Tuning a helical minibinder against an Hpt domain

The target is an Hpt domain protein from Rhodobacterales: MIDWARVRELQDEIGADDFGEIVEVFMEEVEAAIGALPDADKGSELEELMHLIKGCAWNLGFRELGKLCAAGEAAAEAGNGGSVDIDAVMQAFEAAQKVFTEGLQEQRVA

The starting binder has 77 residues: DEDEEEVERFIRIFKLLQKLKKAAFKAALETGDSDDAEEFFDDNRYVVDRIQKRLIERLEESGNFEAARIFLAMRFQ

Folding the sequences together gives this model.
Amino acid sequence: MIDWARVRELQDEIGADDFGEIVEVFMEEVEAAIGALPDADKGSELEELMHLIKGCAWNLGFRELGKLCAAGEAAAEAGNGGSVDIDAVMQAFEAAQKVFTEGLQEQRVA
Amino acid sequence: DEDEEEVERFIRIFKLLQKLKKAAFKAALETGDSDDAEEFFDDNRYVVDRIQKRLIERLEESGNFEAARIFLAMRFQ
């Protein structure tokens, strides 16, 4: 579920003291983008939101969320945005967020 | 006061995002022509640019136009 090698890369790149801040920034962006999904058109707005969430997911190592948003982005681009399961995206984020937070508490990424 | 604290926090976040973007670019160069590495770099750049734009917009909305101009200049470094 979580790409812990990527999480370690991020921590090394940013520094341990600033890692929490950058994680909060990405979490806030995903939460904001998910909140915007109900009002987004199923074309370019949906495509942009999927792209944004995908990028955050890749940075955080949220592989399942990233895959869902990559598929959602492609669907919106192809004119098939109505097929995107927004609830699945939200659930994948919540699940990944929980595993990620618990993994950090166990100091898997020090 | 509140504006100064917000600007200082935004400066830290802005610089961290620049650092992350540079790290992702370096990683893409080291990996070569891998489709996954190029996609990661493009997605990382997109996210960083989007967040930095939101920070600039928030500064403009609160009337901090000088800070917003400085952040715009920092994006092109």

The site is helical, with a nonpolar patch formed by target Ile22, Val25, Phe26 and Leu52. The target also presents acidic Glu13, Asp18, Glu21 and Glu29, and a stretch bearing His51, Lys54, Trp58 and Asn59. The binder meets this surface with its first two helices.

All structures and outcomes here are computed predictions, and no binding has been measured. Each variant is built on and compared with the incumbent, the best design so far.

1. Does Leu17→Asn + Leu20→Phe + Phe40→Lys improve predicted binding? Leu17 rests on target Ile22, Leu20 on target Leu10 and Phe26, and Phe40 on target Trp58. Result: No, predicted binding is far worse. No reliable docking emerges, perhaps because two nonpolar contact residues turn polar at once.

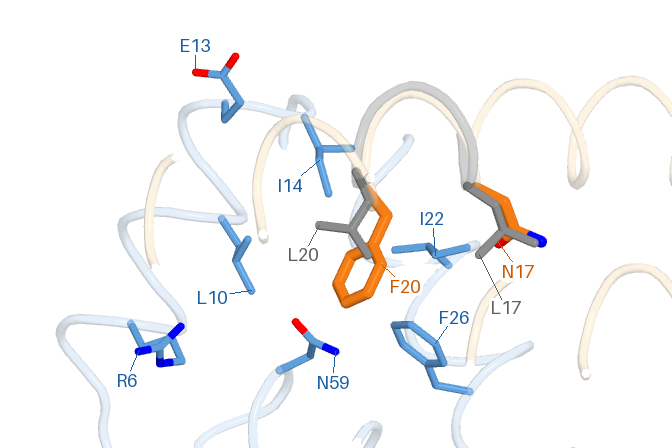
Leu20→Phe and Leu17→Asn near target Leu10, Ile22 and Phe26, with old side chains gray, new ones orange and target residues blue. Only one of the repeated predictions is pictured each time, with dashes for its possible hydrogen bonds; only those that persist from model to model count as bonds in the text.

2. Does Ile13→Pro + Phe40→Asp + Val47→Asn + Ile51→Val hurt modelled binding? Ile13 touches target Glu21 and Val25, Phe40 meets target Trp58, and Val47 and Ile51 share target Phe26. Result: Yes, modelled binding suffers badly. The binder has no dependable placement. Proline may disrupt the first helix, while aspartate and asparagine are poor substitutes for greasy side chains.

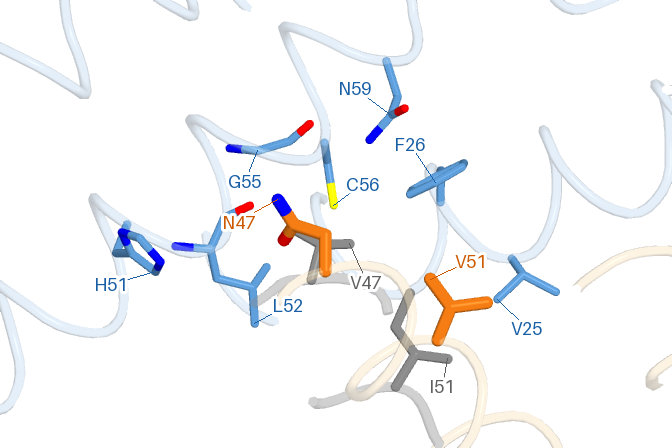
Val47→Asn and Ile51→Val beside target Val25, Phe26 and Leu52.

3. Could Arg9→Gln + Lys19→His + Arg50→Lys + Ile51→Glu give a tighter predicted hold? On the target, Arg9 pairs with Glu21, Lys19 hydrogen-bonds to the Ile14 backbone, Arg50 touches Leu52, and Ile51 covers Val25, Phe26 and Glu29. Result: No, the predicted hold is much looser. The geometry is uncertain, but glutamate at 51 would face both nonpolar residues and a like charge.

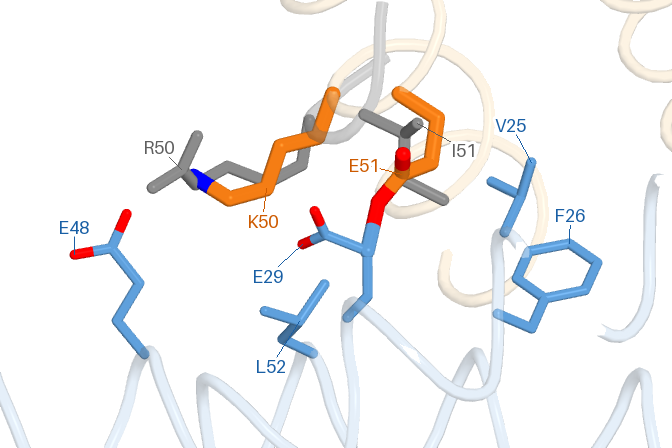
Ile51→Glu and Arg50→Lys near target Phe26, Glu29 and Leu52.

4. Would Leu17→Asp + Ala23→Glu + Asp43→Ser be predicted to bind better or worse than the incumbent? Leu17 touches target Ile22, and Ala23 target Glu13. Asp43 hydrogen-bonds to target His51 and Trp58 and forms a salt bridge with target Lys54. Result: Far worse, by prediction. No convincing complex forms. Losing that bridge and adding acids opposite an acidic surface could both contribute.

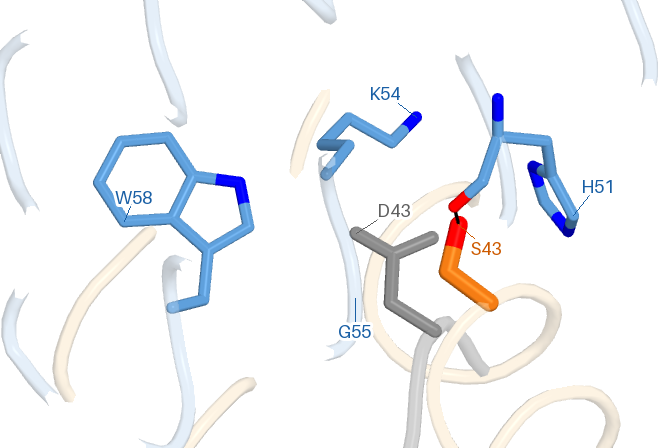
Asp43→Ser beside target His51, Lys54 and Trp58.

5. Does Leu17→Glu + Tyr46→Phe + Val47→Ala improve computed binding? Leu17 meets target Ile22, Tyr46 hydrogen-bonds to the target's Glu48 backbone, and Val47 contacts target Phe26, Leu52, Gly55 and Cys56. Result: No, computed binding falls sharply. Without a trustworthy structure the cause is unclear, though a charge against target Ile22 is one suspect.

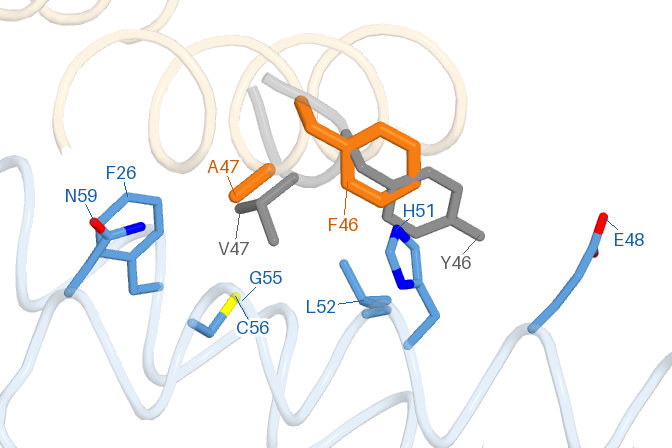
Val47→Ala and Tyr46→Phe near target Glu48, Leu52 and Gly55.

6. Does Phe40→Tyr + Asn44→Gln + Val47→Ala + Arg50→Gln weaken predicted binding? The old residues contact target Trp58, Asn59, the Gly55 region and Leu52, respectively. Result: No, it helps predicted binding, and this becomes the incumbent. Tyr40 and Gln50 retain their partners, while Ala47 touches only target Gly55 and Cys56. The longer Gln44 lies against target Trp58 and Asn59, gaining a hydrogen bond to the Trp58 backbone. Elsewhere, binder Arg12 gains a salt bridge to target Asp18. These additions may explain the improvement, but no substitution is tested alone.

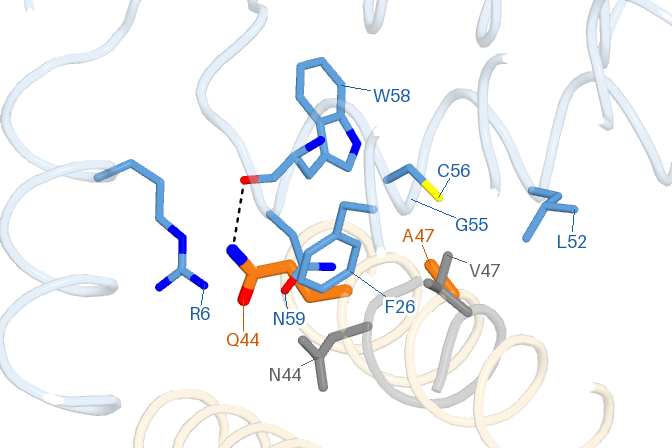
Val47→Ala and Asn44→Gln beside target Gly55, Cys56, Trp58 and Asn59.

7. Could Asp1→Ser + Asp33→Gly + Arg69→Glu tighten the modelled hold? Both aspartates sit in loops and Arg69 in the third helix, none in steady contact with the target. Result: Yes, the modelled hold is tighter, and all three are carried forward. The new residues make no lasting contact either, so the interface does not explain the gain.

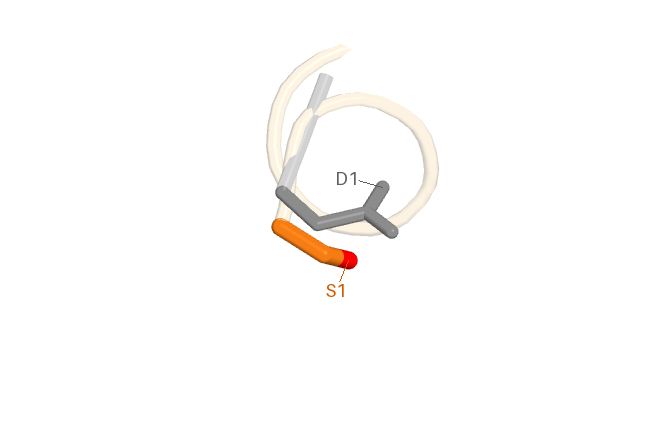
Asp1→Ser, with no target residue close enough to draw.

8. Would Leu16→Tyr + Lys19→His + Leu20→Phe + Asp43→Tyr be expected to bind better or worse? Both leucines touch target Ile14, Lys19 bonds to the target's Glu13 backbone, and Asp43 pairs with target Lys54. Result: Predicted binding is much worse than the incumbent's. The binder cannot be placed with confidence, possibly because the bulky rings crowd the interface.

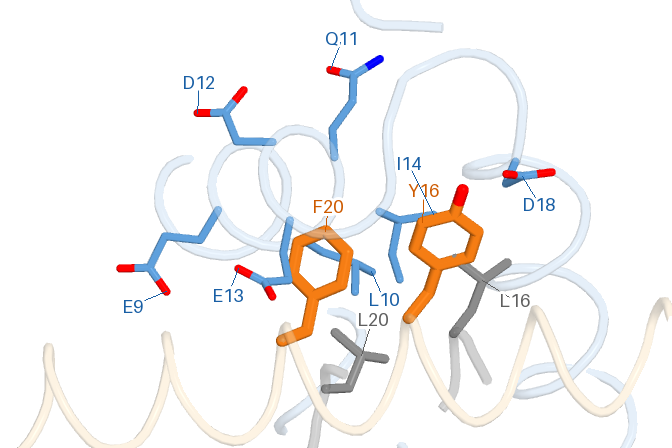
Leu20→Phe and Leu16→Tyr laid onto the earlier design's pose, near target Leu10, Ile14 and Asp18.

9. Is Glu8→Ala + Arg12→Lys + Glu60→Leu predicted to make the binder stick better? Arg12 bridges to target Asp18 and Glu21, while neither binder glutamate has a steady target partner. Result: No, predicted binding stays roughly where it was, and the incumbent remains. Lys12 keeps both salt bridges, suggesting that either positive side chain serves.

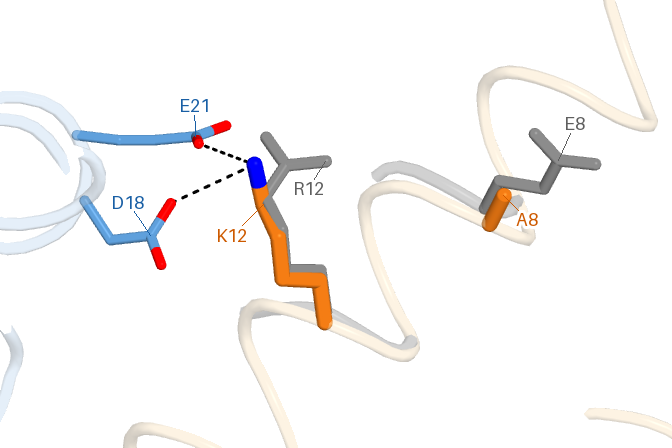
Arg12→Lys and Glu8→Ala with target Asp18 and Glu21.

10. Does Leu16→Val + Lys19→Gln + Gln50→Tyr hurt computed binding? On the target, Leu16 contacts Ile14, Asp18 and Ile22, Lys19 the Glu13 backbone, and Gln50 Leu52. Result: No, computed binding is essentially unchanged, and the substitutions are not kept. Each replacement preserves those contacts, which probably explains the tolerance, although binder Asp43 loses its hydrogen bond to target His51.

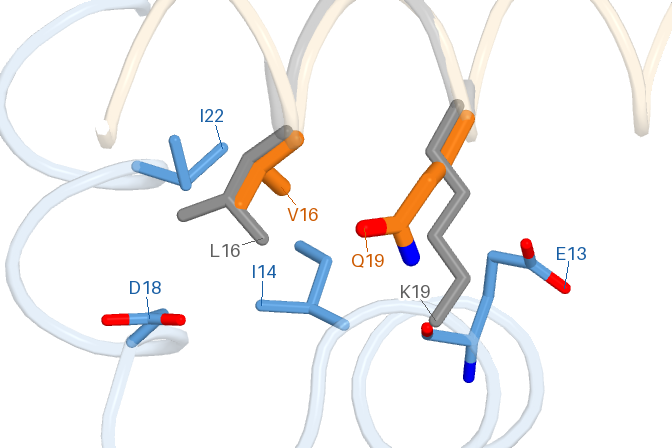
Leu16→Val and Lys19→Gln near target Glu13, Ile14, Asp18 and Ile22.

11. Could Arg12→Glu + Leu16→Ala + Asp43→Glu + Ile51→Lys strengthen the predicted hold? Arg12 and Asp43 make salt bridges, while Leu16 and Ile51 cover the target's nonpolar patch. Result: No, the expected hold is far looser. The binder docks differently: Lys51 pairs with target Asp17 and Asp18, Glu12 and Ala16 meet target Phe26, and Glu43 loses steady contact. The rearranged charges plausibly disfavor the original fit.

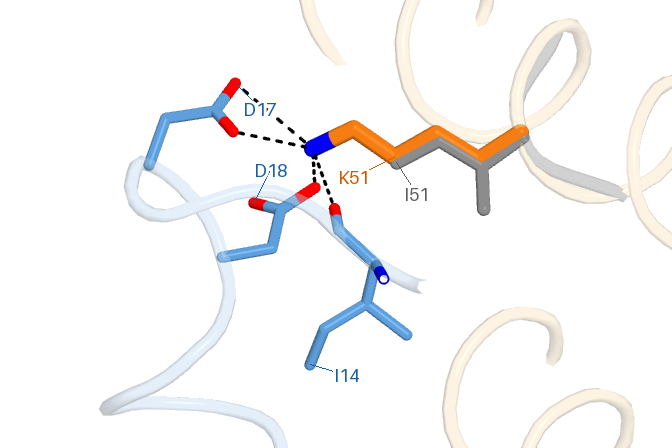
Ile51→Lys near target Ile14, Asp17 and Asp18, with the old binder laid onto the new pose.

12. Would Arg12→Glu + Leu16→Ser + Leu20→Gln be predicted to bind better or worse? Arg12 pairs with target Asp18 and Glu21, and the leucines together cover target Leu10, Ile14, Ile22 and Phe26. Result: Worse than the incumbent, as modelled. Glu12 sits near the like charge of target Asp18. Ser16 and Gln20 hydrogen-bond to target Asp18 and Asn59, respectively, apparently too little to offset repulsion and lost nonpolar packing.

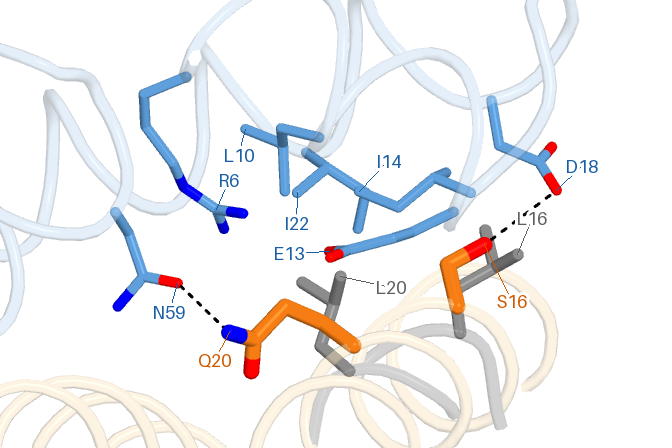
Leu20→Gln and Leu16→Ser beside target Ile14, Asp18 and Asn59.

13. Does Tyr40→Leu + Ala47→Phe + Ile51→Phe + Arg54→Ile improve predicted binding? Tyr40 rests on target Trp58, Ala47 and Ile51 lie around the nonpolar patch, and Arg54 bridges to target Glu29. Result: No, predicted binding is far worse. Both phenylalanines touch target Phe26 and Leu52, but Leu40 disengages and Ile54 cannot keep the bridge. Extra nonpolar bulk seems not to repay those losses.

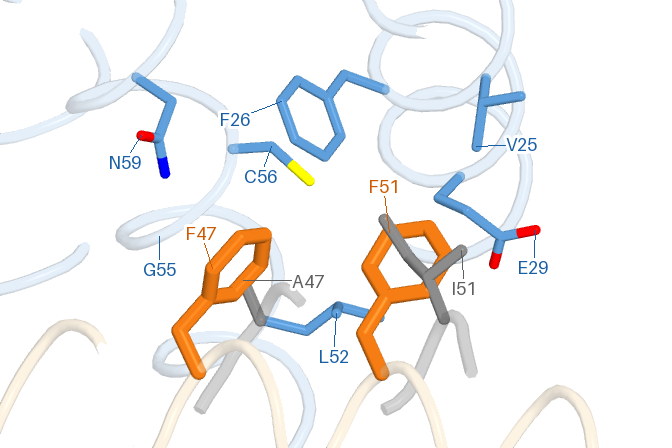
Ala47→Phe and Ile51→Phe near target Val25, Phe26 and Leu52.

14. Does Leu16→Ala + Gln44→Thr + Ile51→Tyr harm modelled binding? Their target partners include Ile14 for Leu16, Trp58 for Gln44 and Phe26 for Ile51. Result: Yes, modelled binding drops steeply. All three of those contacts disappear, though Thr44 still bonds to target Asn59. Alanine and threonine are probably too short, and tyrosine may fit the patch poorly.

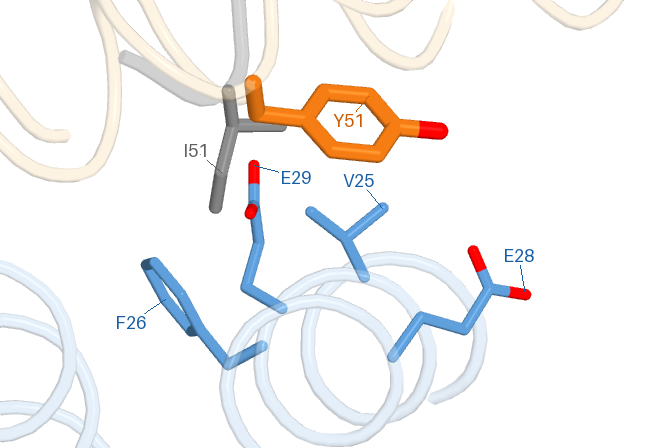
Ile51→Tyr beside target Val25, Phe26 and Glu29.

15. Could Asp43→Tyr + Val48→Tyr + Ile51→Met give a firmer computed hold? Asp43 bonds to target His51 and Lys54, while Val48 and Ile51 touch target Phe26. Result: No, the computed hold is much weaker. Tyr48 gains hydrogen bonds to target Arg6 and Asn59, but Tyr43 loses aspartate's polar bonds, Met51 leaves target Glu29, and binder Gln44 releases target Trp58. The losses likely outweigh the additions.

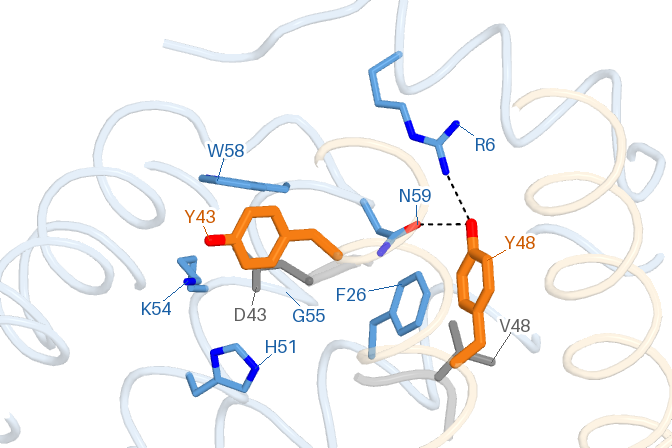
Asp43→Tyr and Val48→Tyr near target Arg6, His51, Lys54 and Asn59.

16. Would Phe10→Ala + Ala23→Lys + Phe71→Met be expected to bind better or worse? Ala23, in the first helix, touches target Glu13, and neither phenylalanine steadily contacts the target. Result: Better, by prediction, making this the incumbent. Lys23 adds a salt bridge to target Glu13, while Ala10 and Met71 remain without target partners. The charge pair is a plausible cause, though the other substitutions may contribute.

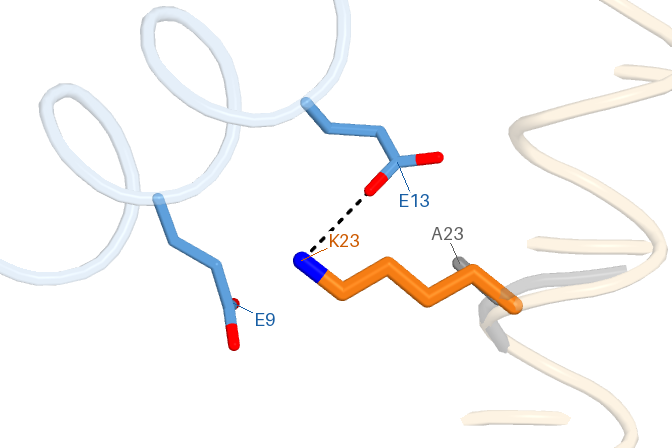
Ala23→Lys beside target Glu9 and Glu13.

17. Is Arg12→Lys + Lys19→Arg + Gln44→Ile predicted to make the binder stick better? Arg12 pairs with target Asp18 and Glu21, while Lys19 and Gln44 bond to the target backbone at Glu13 and Trp58. Result: No, predicted binding is about the same, so the incumbent stays. Lys12 keeps its bridges and Arg19 adds one to target Glu13. Ile44 still lies against target Trp58 but loses that hydrogen bond. These effects may cancel, or each may be small.

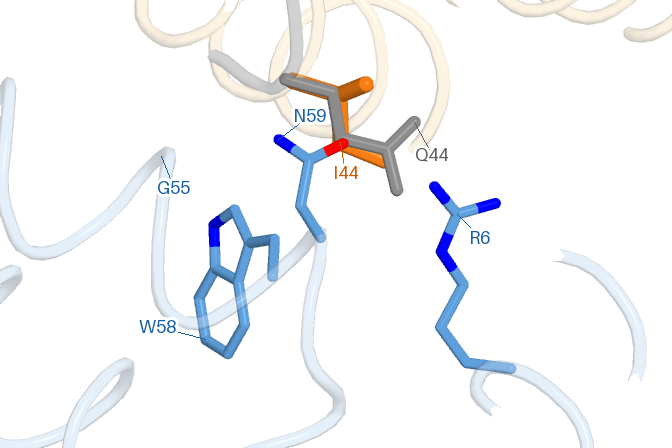
Gln44→Ile near target Trp58 and Asn59.

The best design is variant 16, which also carries the substitutions of variants 6 and 7 and is predicted to bind far better than the start, with a confidently modelled interface: SEDEEEVERAIRIFKLLQKLKKKAFKAALETGGSDDAEEYFDDQRYAVDQIQKRLIERLEESGNFEAAEIMLAMRFQ

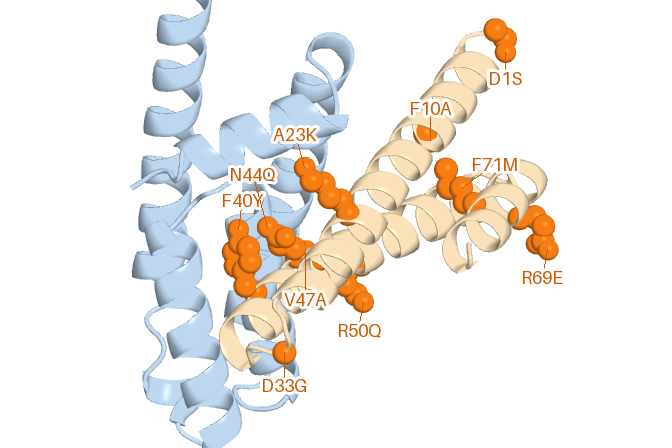
The final complex, with the target pale blue, the binder pale orange and side chains that differ from the start as orange spheres.

So what does this target want? The predictions favor aliphatic side chains over its nonpolar surface: binder Leu16 (valine is tolerated), Leu17, Leu20 and Ile51, with a small Ala47 against target Gly55 and Cys56. Around this core, they favor positive residues at binder positions 9, 12, 23 and 54, facing the target's acids. On the second helix, binder Asp43 complements target His51 and Lys54, while an aromatic residue at 40 and glutamine or isoleucine at 44 cover target Trp58. Binder positions 19 and 50 accept some variety.

The predictions disfavor polar residues at binder position 17, an acid at 12 and extra rings in the core. Every variant that replaces binder Leu20, Asp43 or Ile51 also fares worse. Those substitutions always come with others, so individual blame is uncertain, but these are the residues the predictions most favor keeping.